# Designing a nanobody against a Streptomyces RICIN domain protein

The target is a RICIN domain-containing protein from Streptomyces, and its sequence here may cover just one domain.

Target sequence: MRTSMVAVLLGLSLAGAVATPATGASAPIVPTNLTKLLNVNSDKCADVEAWSLENGAAVHQWSCRHDNAKNQQWTFARSKSDPRYWNVVNFNSTKCLDIEGPSYADGAKVHQWECYGGASQDWSVENVGGGTDEFKLVNRYSGKCMDVEGASKDDGARIHQWTCRDVNNGNQRWKFYTD

The modelled site combines strand residues, including T75, A77, V89 and T94, with loop residues such as L34, W51, K70, F91 and N92. The binder is a 126-residue nanobody, numbered sequentially rather than by an antibody scheme.

Starting design: EVQLVESGGGLVQAGDSLRLSCTASGRTSSIKFAAWFRQAPGKEREFVSVIMKITGVADYADSVRGRFSISADSAKNTVYLQMNSLKPEDTAVYYCAVVTVLKGETPDDPERYDHWGQGTQVTVSS

Backbone model:
Amino acid sequence: MRTSMVAVLLGLSLAGAVATPATGASAPIVPTNLTKLLNVNSDKCADVEAWSLENGAAVHQWSCRHDNAKNQQWTFARSKSDPRYWNVVNFNSTKCLDIEGPSYADGAKVHQWECYGGASQDWSVENVGGGTDEFKLVNRYSGKCMDVEGASKDDGARIHQWTCRDVNNGNQRWKFYTD
Amino acid sequence: EVQLVESGGGLVQAGDSLRLSCTASGRTSSIKFAAWFRQAPGKEREFVSVIMKITGVADYADSVRGRFSISADSAKNTVYLQMNSLKPEDTAVYYCAVVTVLKGETPDDPERYDHWGQGTQVTVSS
């Protein structure tokens, strides 16, 4: 049985074939190389707006580029403050994926900011169930998911945080993607 | 304020391996990227490989991908380029470079790099 579930149950990831659901799959292995982050709903990539190098620059979705566009290339490093989490670092700007504020609110902007070790820059890669290559990115500070606003399929659509959902069209689900 | 010294170049035969080293001194804590570039006679300087300091993740020019490997030893302030399966086309002066202040170009653009080593010659005979 393959289920898109919130990571709340991750401690049960693999008991095997008893009366529990047959769950064998865990969250995808986090890559050790450059990766794009593909949105399952739109087939578009997380992208630092306008190739910005600045703190506070928006992360939005944009058509995935297949050239040398490093503003859509991300690297994952274990958080120094808590190795259960990852810093998600833009390869062009060297800045961390972060929540503006930081904030607990639905709709708070996802942006980039100089990596400083705060919990708003710590993300977990969460299993969506069912053995897929799909995952949610859950912010340590807020407990909320990286989410494309309005489930938009458009270039330039805002990425923000939102309460994690089990029933969705894939706008909170992501894949690692390389050419 | 950052000084870079390359070493490890030399004359080798096609198919051989070489390992280049680049040791940084000075304000090394400000380094964000370290890279290797090369320049063959009569050609423009071209990107070879880059490593991001904060994550240790690397990228490569297509012409060397799978043959060359960049790595870093932060305790020694040293970046390495392991060059395997060398070809005559790899003959060049190899330069180490770093970024300490980010500028608007991509990590494979030489204009982004604000400190450069003196270069080390690699010659691959056929």

Every structure and binding effect described here is computed, not measured. Each variant is made from the best design so far and compared with it, and all changes are in the binder.

## 1. I54G, D59T and T106R

In CDR2, I54 rests on target C115, while D59 lies against target L34 and F91 and forms a salt bridge with K70. In CDR3, T106 meets target W51. Which binds more tightly, this variant or the starting design?

Prediction: The starting design, by far. The variant has no reliable pose. Losing a hydrophobic side chain and a charge pair could both matter, but the changes cannot be separated.

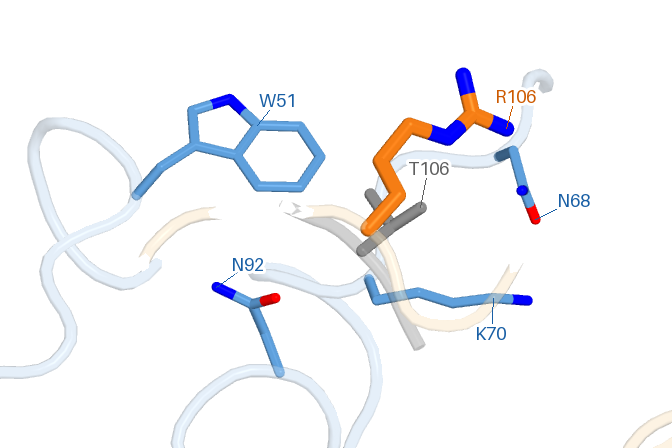
T106R near target W51, N68, K70 and N92, with the variant overlaid on the earlier pose (old side chain gray, new one orange, target residues blue). Dashes in these pictures mark polar contacts in a single prediction; the discussion ignores those that don't recur across predictions.

## 2. M52W and R112L

M52 in CDR2 sits against target V89, F91 and T94. R112 in CDR3 hydrogen-bonds to the backbone of target N92. Will the target be bound less tightly after these changes?

Prediction: Yes, much less tightly, and no convincing pose emerges. Rigid tryptophan may not fit where flexible methionine does, though leucine also gives up a hydrogen bond.

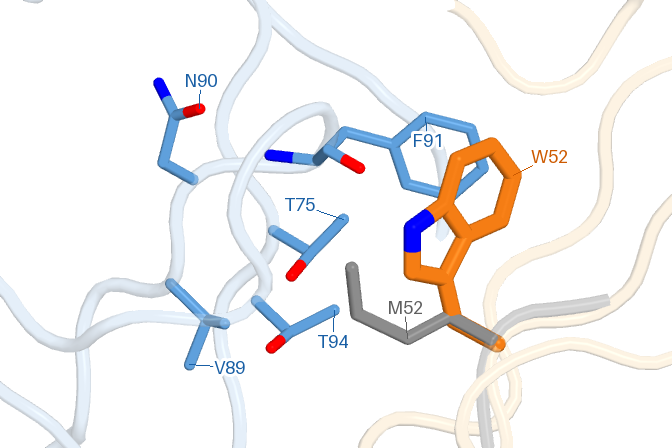
M52W, overlaid on the earlier pose, near target V89, F91 and T94.

## 3. T55L and V57H

In CDR2, T55 hydrogen-bonds to target T75 and also contacts A77 and V89. V57 touches target N33, L34 and T75. What's the verdict on this pair?

Prediction: Strongly unfavourable, with the binder's placement left uncertain. Both replacements are larger and may crowd the strand surface.

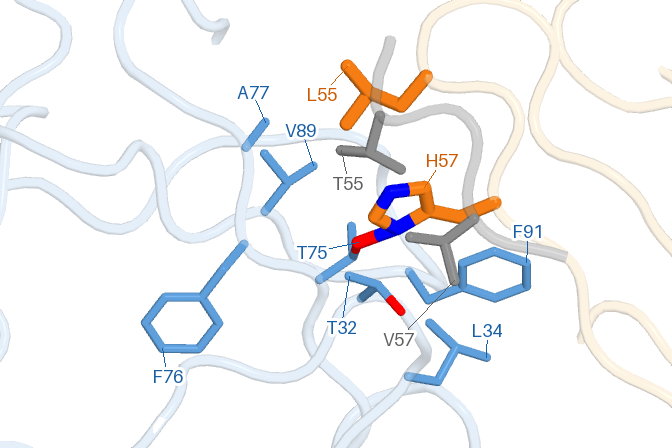
T55L and V57H beside target L34, T75, A77 and V89.

## 4. R112N

This change shortens the residue that hydrogen-bonds to the backbone of target N92. Does the variant or the starting design bind more tightly?

Prediction: Neither; they look equivalent. N112 makes no lasting contact, and binder D108 loses its hydrogen bond to target N68, while binder L102 gains contact with target L53. Both lost bonds seem dispensable here, unless the new packing compensates.

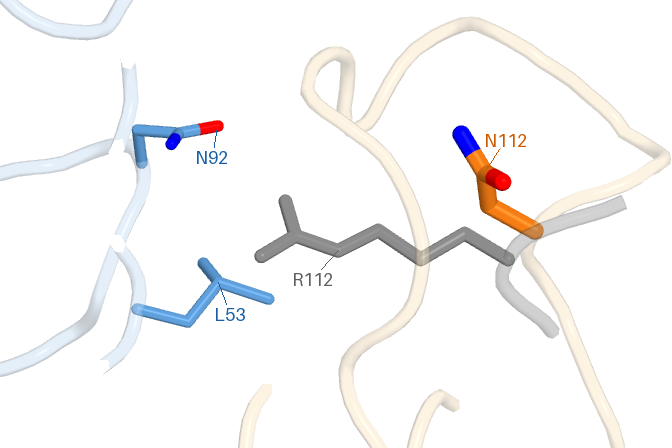
R112N near target L53 and N92.

## 5. D59Y, L102R and D108L

D59 pairs with target K70. In CDR3, L102 lies on target S93 and T94, and D108 hydrogen-bonds to target N68. Will binding weaken?

Prediction: Yes, and the pose shifts. Y59 still touches target L34 and F91 but has no salt bridge, and L108 finds no steady partner. R102 hydrogen-bonds to target T94 and the S93 backbone and pairs with E114, yet sits near positive K95. Its gains apparently fail to cover the combined costs.

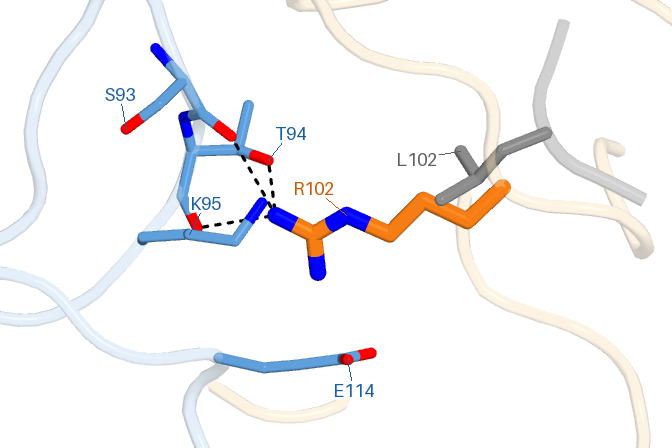
L102R with target S93, T94, K95 and E114, the old binder overlaid on the new pose.

## 6. F33Y, V57I and L102R

F33 in CDR1 rests on target F91 and T94, V57 on target N33, L34 and T75, and L102 on target S93 and T94. How does this combination fare?

Prediction: Very unfavourably. Y33 adds hydrogen bonds to the backbone of target F91 and N92, I57 extends to target T32, and R102 bonds to the target L53 backbone, again near K95. Charge repulsion or the cost of burying a hydroxyl may contribute, but the added contacts do not explain so large a drop.

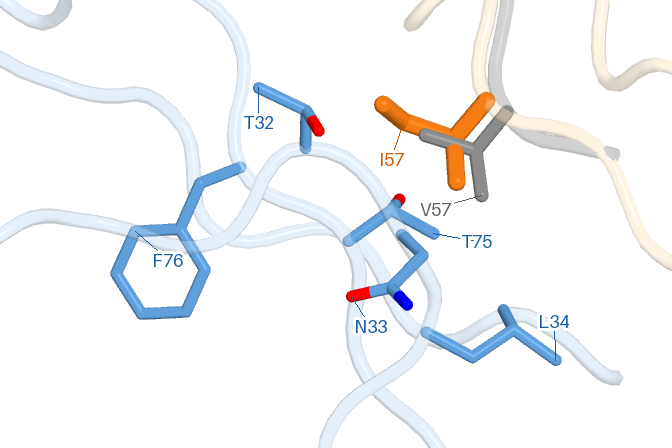
V57I among target T32, N33, L34 and T75.

## 7. L102R

Here the leucine on target S93 and T94 is the only residue replaced. Which holds the target more tightly, the variant or the starting design?

Prediction: The starting design. R102 only grazes target L53. Leucine's packing is lost with little in return, which may also contribute to the results of variants 5 and 6.

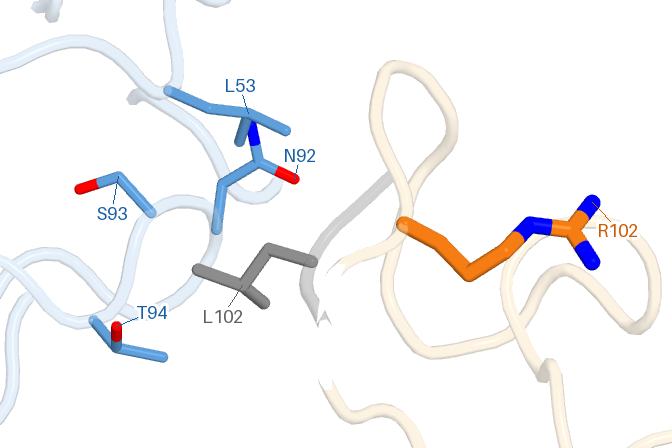
L102R near target L53, S93 and T94.

## 8. K103R

K103 in CDR3 just brushes target L53. Will arginine loosen binding?

Prediction: No, binding stays about the same. R103 keeps the charge and the glancing contact, which probably explains why. Binder R112 gains a further hydrogen bond to target N92 without evident benefit. The change is not kept.

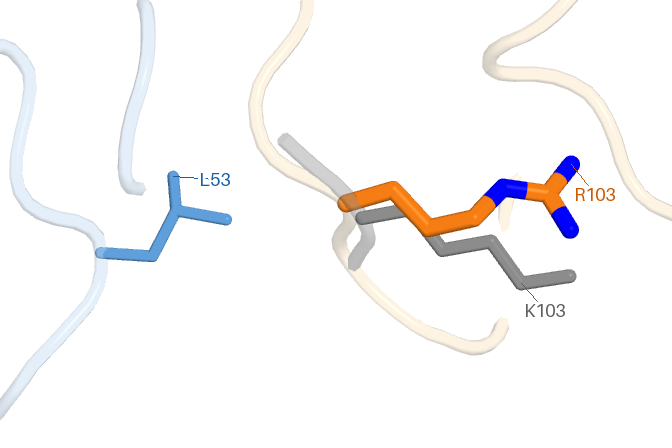
K103R beside target L53.

## 9. T106S

Serine removes a methyl group from the threonine lying against target W51. What's the verdict?

Prediction: Neutral, and the starting design stays. S106 lightly touches target K70 and N92. Binder R112 adds a hydrogen bond to N92, while D108 loses its bond to target N68. The W51 contact appears to contribute little.

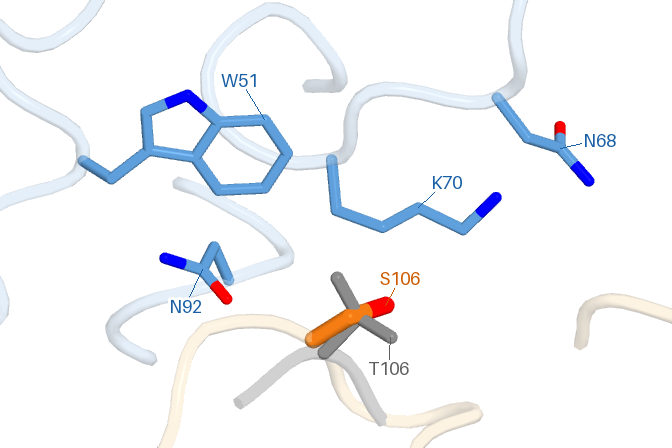
T106S near target W51, K70 and N92.

## 10. K103R and D108L

K103 skims target L53, and D108 hydrogen-bonds to target N68. Does this variant or the starting design bind more tightly?

Prediction: The variant, which becomes the best design so far. L108 settles against target K70, and R103 still skims L53. Binder R112 gains a hydrogen bond to target N92, and L102 leaves target T94.

Since K103R alone is neutral, D108L is the likelier cause, perhaps because leucine suits lysine's hydrocarbon stem. That contact is absent from the shifted pose of variant 5.

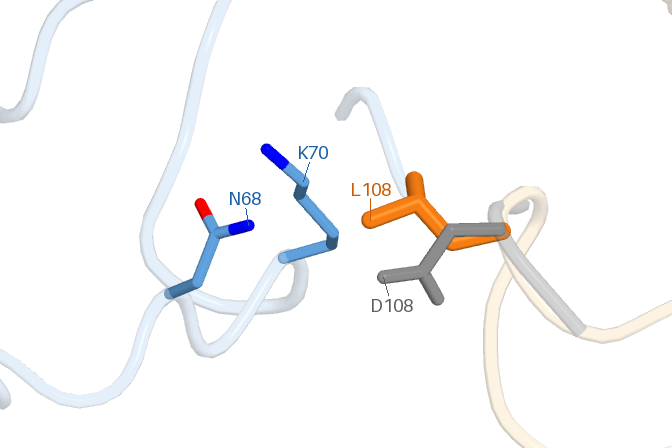
D108L beside target N68 and K70.

## 11. V57W, D59F and L102Q

V57 contacts target N33, L34 and T75, D59 pairs with target K70, and L102 now rests on target S93. Will the target be bound less tightly?

Prediction: Yes, and in a different pose. W57 hydrogen-bonds to target T75 and spreads over A77, V89 and T94. F59 touches target L34 and F91, and Q102 bonds to target T94 and the S93 backbone. The lost salt bridge and the added bulk are plausible causes.

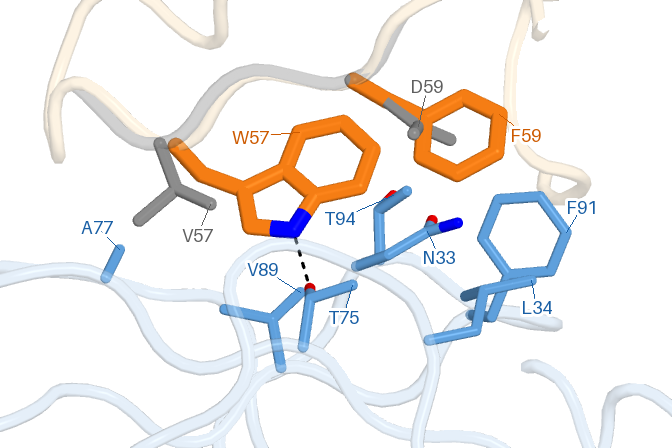
V57W and D59F with target L34, T75, V89 and F91, the old binder overlaid on the new pose.

## 12. L102K

Lysine replaces the leucine resting on target S93. What's the verdict on this change?

Prediction: Unfavourable, with weaker binding. K102 lies against target L53 and forms a salt bridge with target E54. Binder K32 gains contact with target T94, while R112 loses a hydrogen bond to target N92. As with arginine, a long charged side chain seems a poor trade for leucine, perhaps because exposed salt bridges must compete with water.

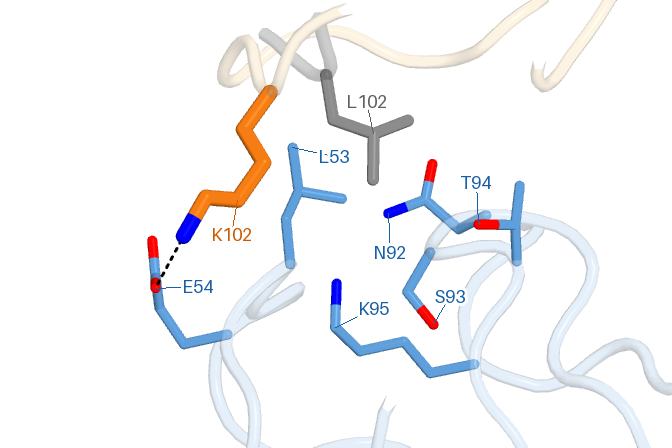
L102K near target L53, E54 and S93.

## 13. T106P

In the best design so far, T106 only brushes target K70 and N92. Which binds more tightly, that design or the proline variant?

Prediction: The best design so far. P106 grazes target N68 and N92. Farther away, binder T55 loses its hydrogen bond to target T75, and D59 its contact with target F91. Proline's constrained backbone may reshape CDR3 and disturb how CDR2 sits.

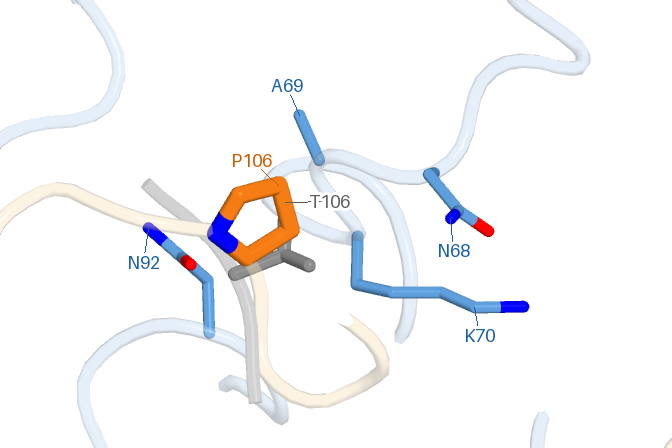
T106P near target N68, K70 and N92.

## 14. T55I, L102I and R103W

T55 hydrogen-bonds to target T75, L102 touches target S93, and R103 skims target L53. Will these changes weaken binding?

Prediction: Yes, greatly. I55 keeps the strand packing but cannot make the hydrogen bond. I102 meets target L53 and T94, and W103 hardly engages L53. Despite some new contacts elsewhere, binder I54 leaves target C115 and D59 leaves target F91. CDR2 may be sitting less well, though no single change can be blamed.

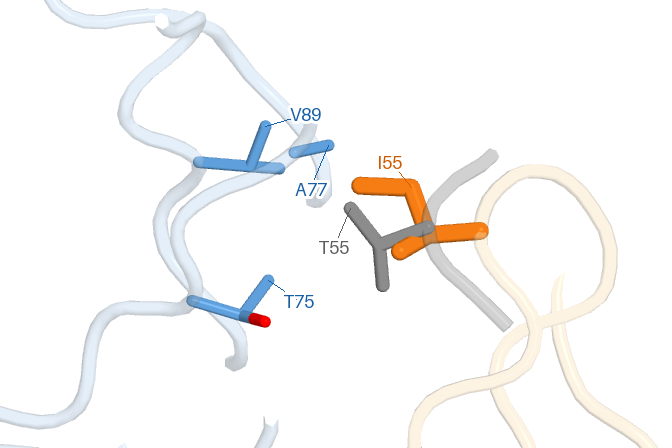
T55I against target T75, A77 and V89.

## 15. E105R

This change reverses the charge of a CDR3 residue that makes only slight contact with target N92. What's the verdict?

Prediction: Favourable: binding improves, and E105R is carried forward. R105 hydrogen-bonds to target N92 through its own backbone. The side chain may therefore act indirectly, by altering the loop's shape or charge.

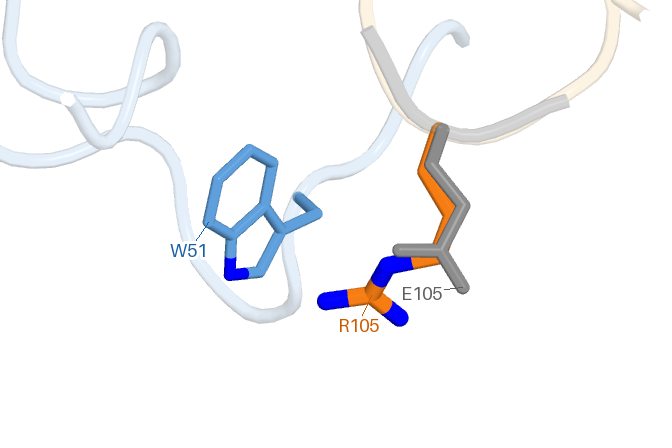
E105R with target W51.

## 16. T106V and R112V

T106 now lies against target W51, and R112 contacts target N92, hydrogen-bonding to its backbone and side chain. Does the variant or the best design so far bind more tightly?

Prediction: The best design so far. V106 touches target W51 and K70, and its backbone bonds to N92. V112 has no stable contact, and binder D59 slips off target F91. Because R112N is tolerated in the starting design, losing arginine need not be the explanation.

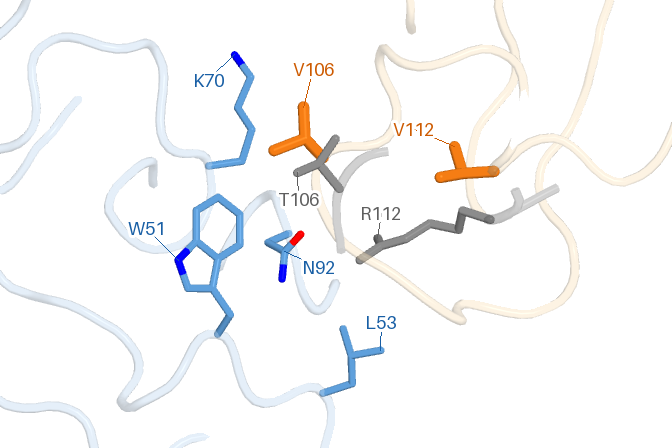
T106V and R112V near target W51, K70 and N92.

## 17. V101R, T106S and D109G

All three positions are in CDR3. T106 rests on target W51, while V101 and D109 make no steady contact. Will the target be bound less tightly?

Prediction: No, more tightly, and all three changes are kept. R101 and G109 still lack steady contacts, and S106 just brushes target K70 and N92, so the contacts do not explain the gain. T106S alone is neutral in the starting design, hinting that loop charge or flexibility may be involved.

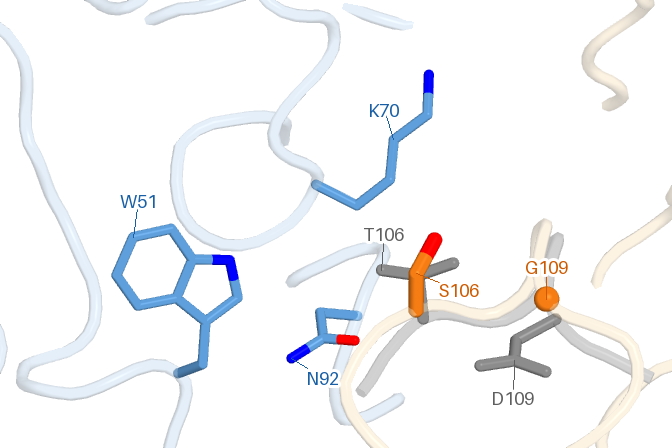
T106S and D109G with target W51, K70 and N92.

## 18. D59K

D59 lies against target L34 and F91 and forms the salt bridge with target K70. What's the verdict on lysine here?

Prediction: Strongly unfavourable, with no dependable pose. Attraction to K70 probably turns into repulsion. Every other variant that replaces D59 also fares worse, though each carries additional changes.

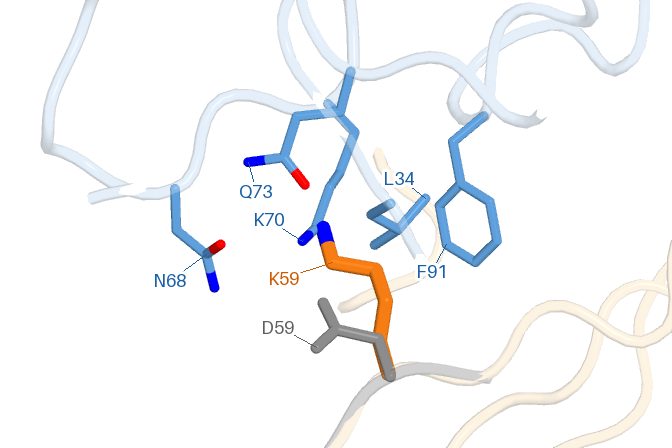
D59K, overlaid on the earlier pose, near target L34, K70 and F91.

## What does this target want from a binder?

The best design overall is variant 17, carrying V101R, K103R, E105R, T106S, D108L and D109G. It is predicted to bind far more tightly than the starting design, with a confidently modelled interface.

Final design: EVQLVESGGGLVQAGDSLRLSCTASGRTSSIKFAAWFRQAPGKEREFVSVIMKITGVADYADSVRGRFSISADSAKNTVYLQMNSLKPEDTAVYYCAVVTRLRGRSPLGPERYDHWGQGTQVTVSS

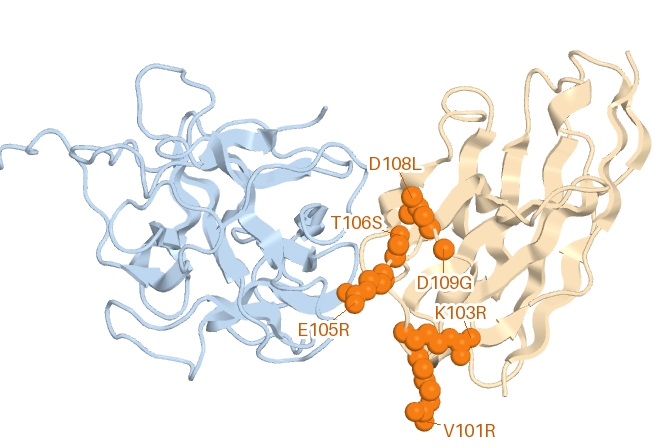
The final complex, with the target pale blue, the binder pale orange and the changed side chains as orange spheres.

The predictions favor keeping the hydrophobic core of the interface. Binder F33, V50, M52 and P107 gather around target F91, and I54 meets target C115. Compact T55 and V57 cover the surface around target T75. Variants with larger residues at 33, 52, 55 or 57 all fare worse, though always alongside other changes.

Target K70 appears to suit an acidic partner at binder position 59 and a leucine at 108. Leucine is also favored at 102, where it finally rests on target L53 and S93. Binder R112 hydrogen-bonds to target N92, although asparagine is tolerated in the starting design. Position 106 accepts serine or threonine. Arginine at 105 is favored, as is the combination of R101, S106 and G109, for reasons the final contacts leave unclear.

The clearest things to avoid are a positive charge at 59, lysine or arginine at 102, and proline at 106. Extra hydrogen bonds or salt bridges do not by themselves ensure tighter predicted binding.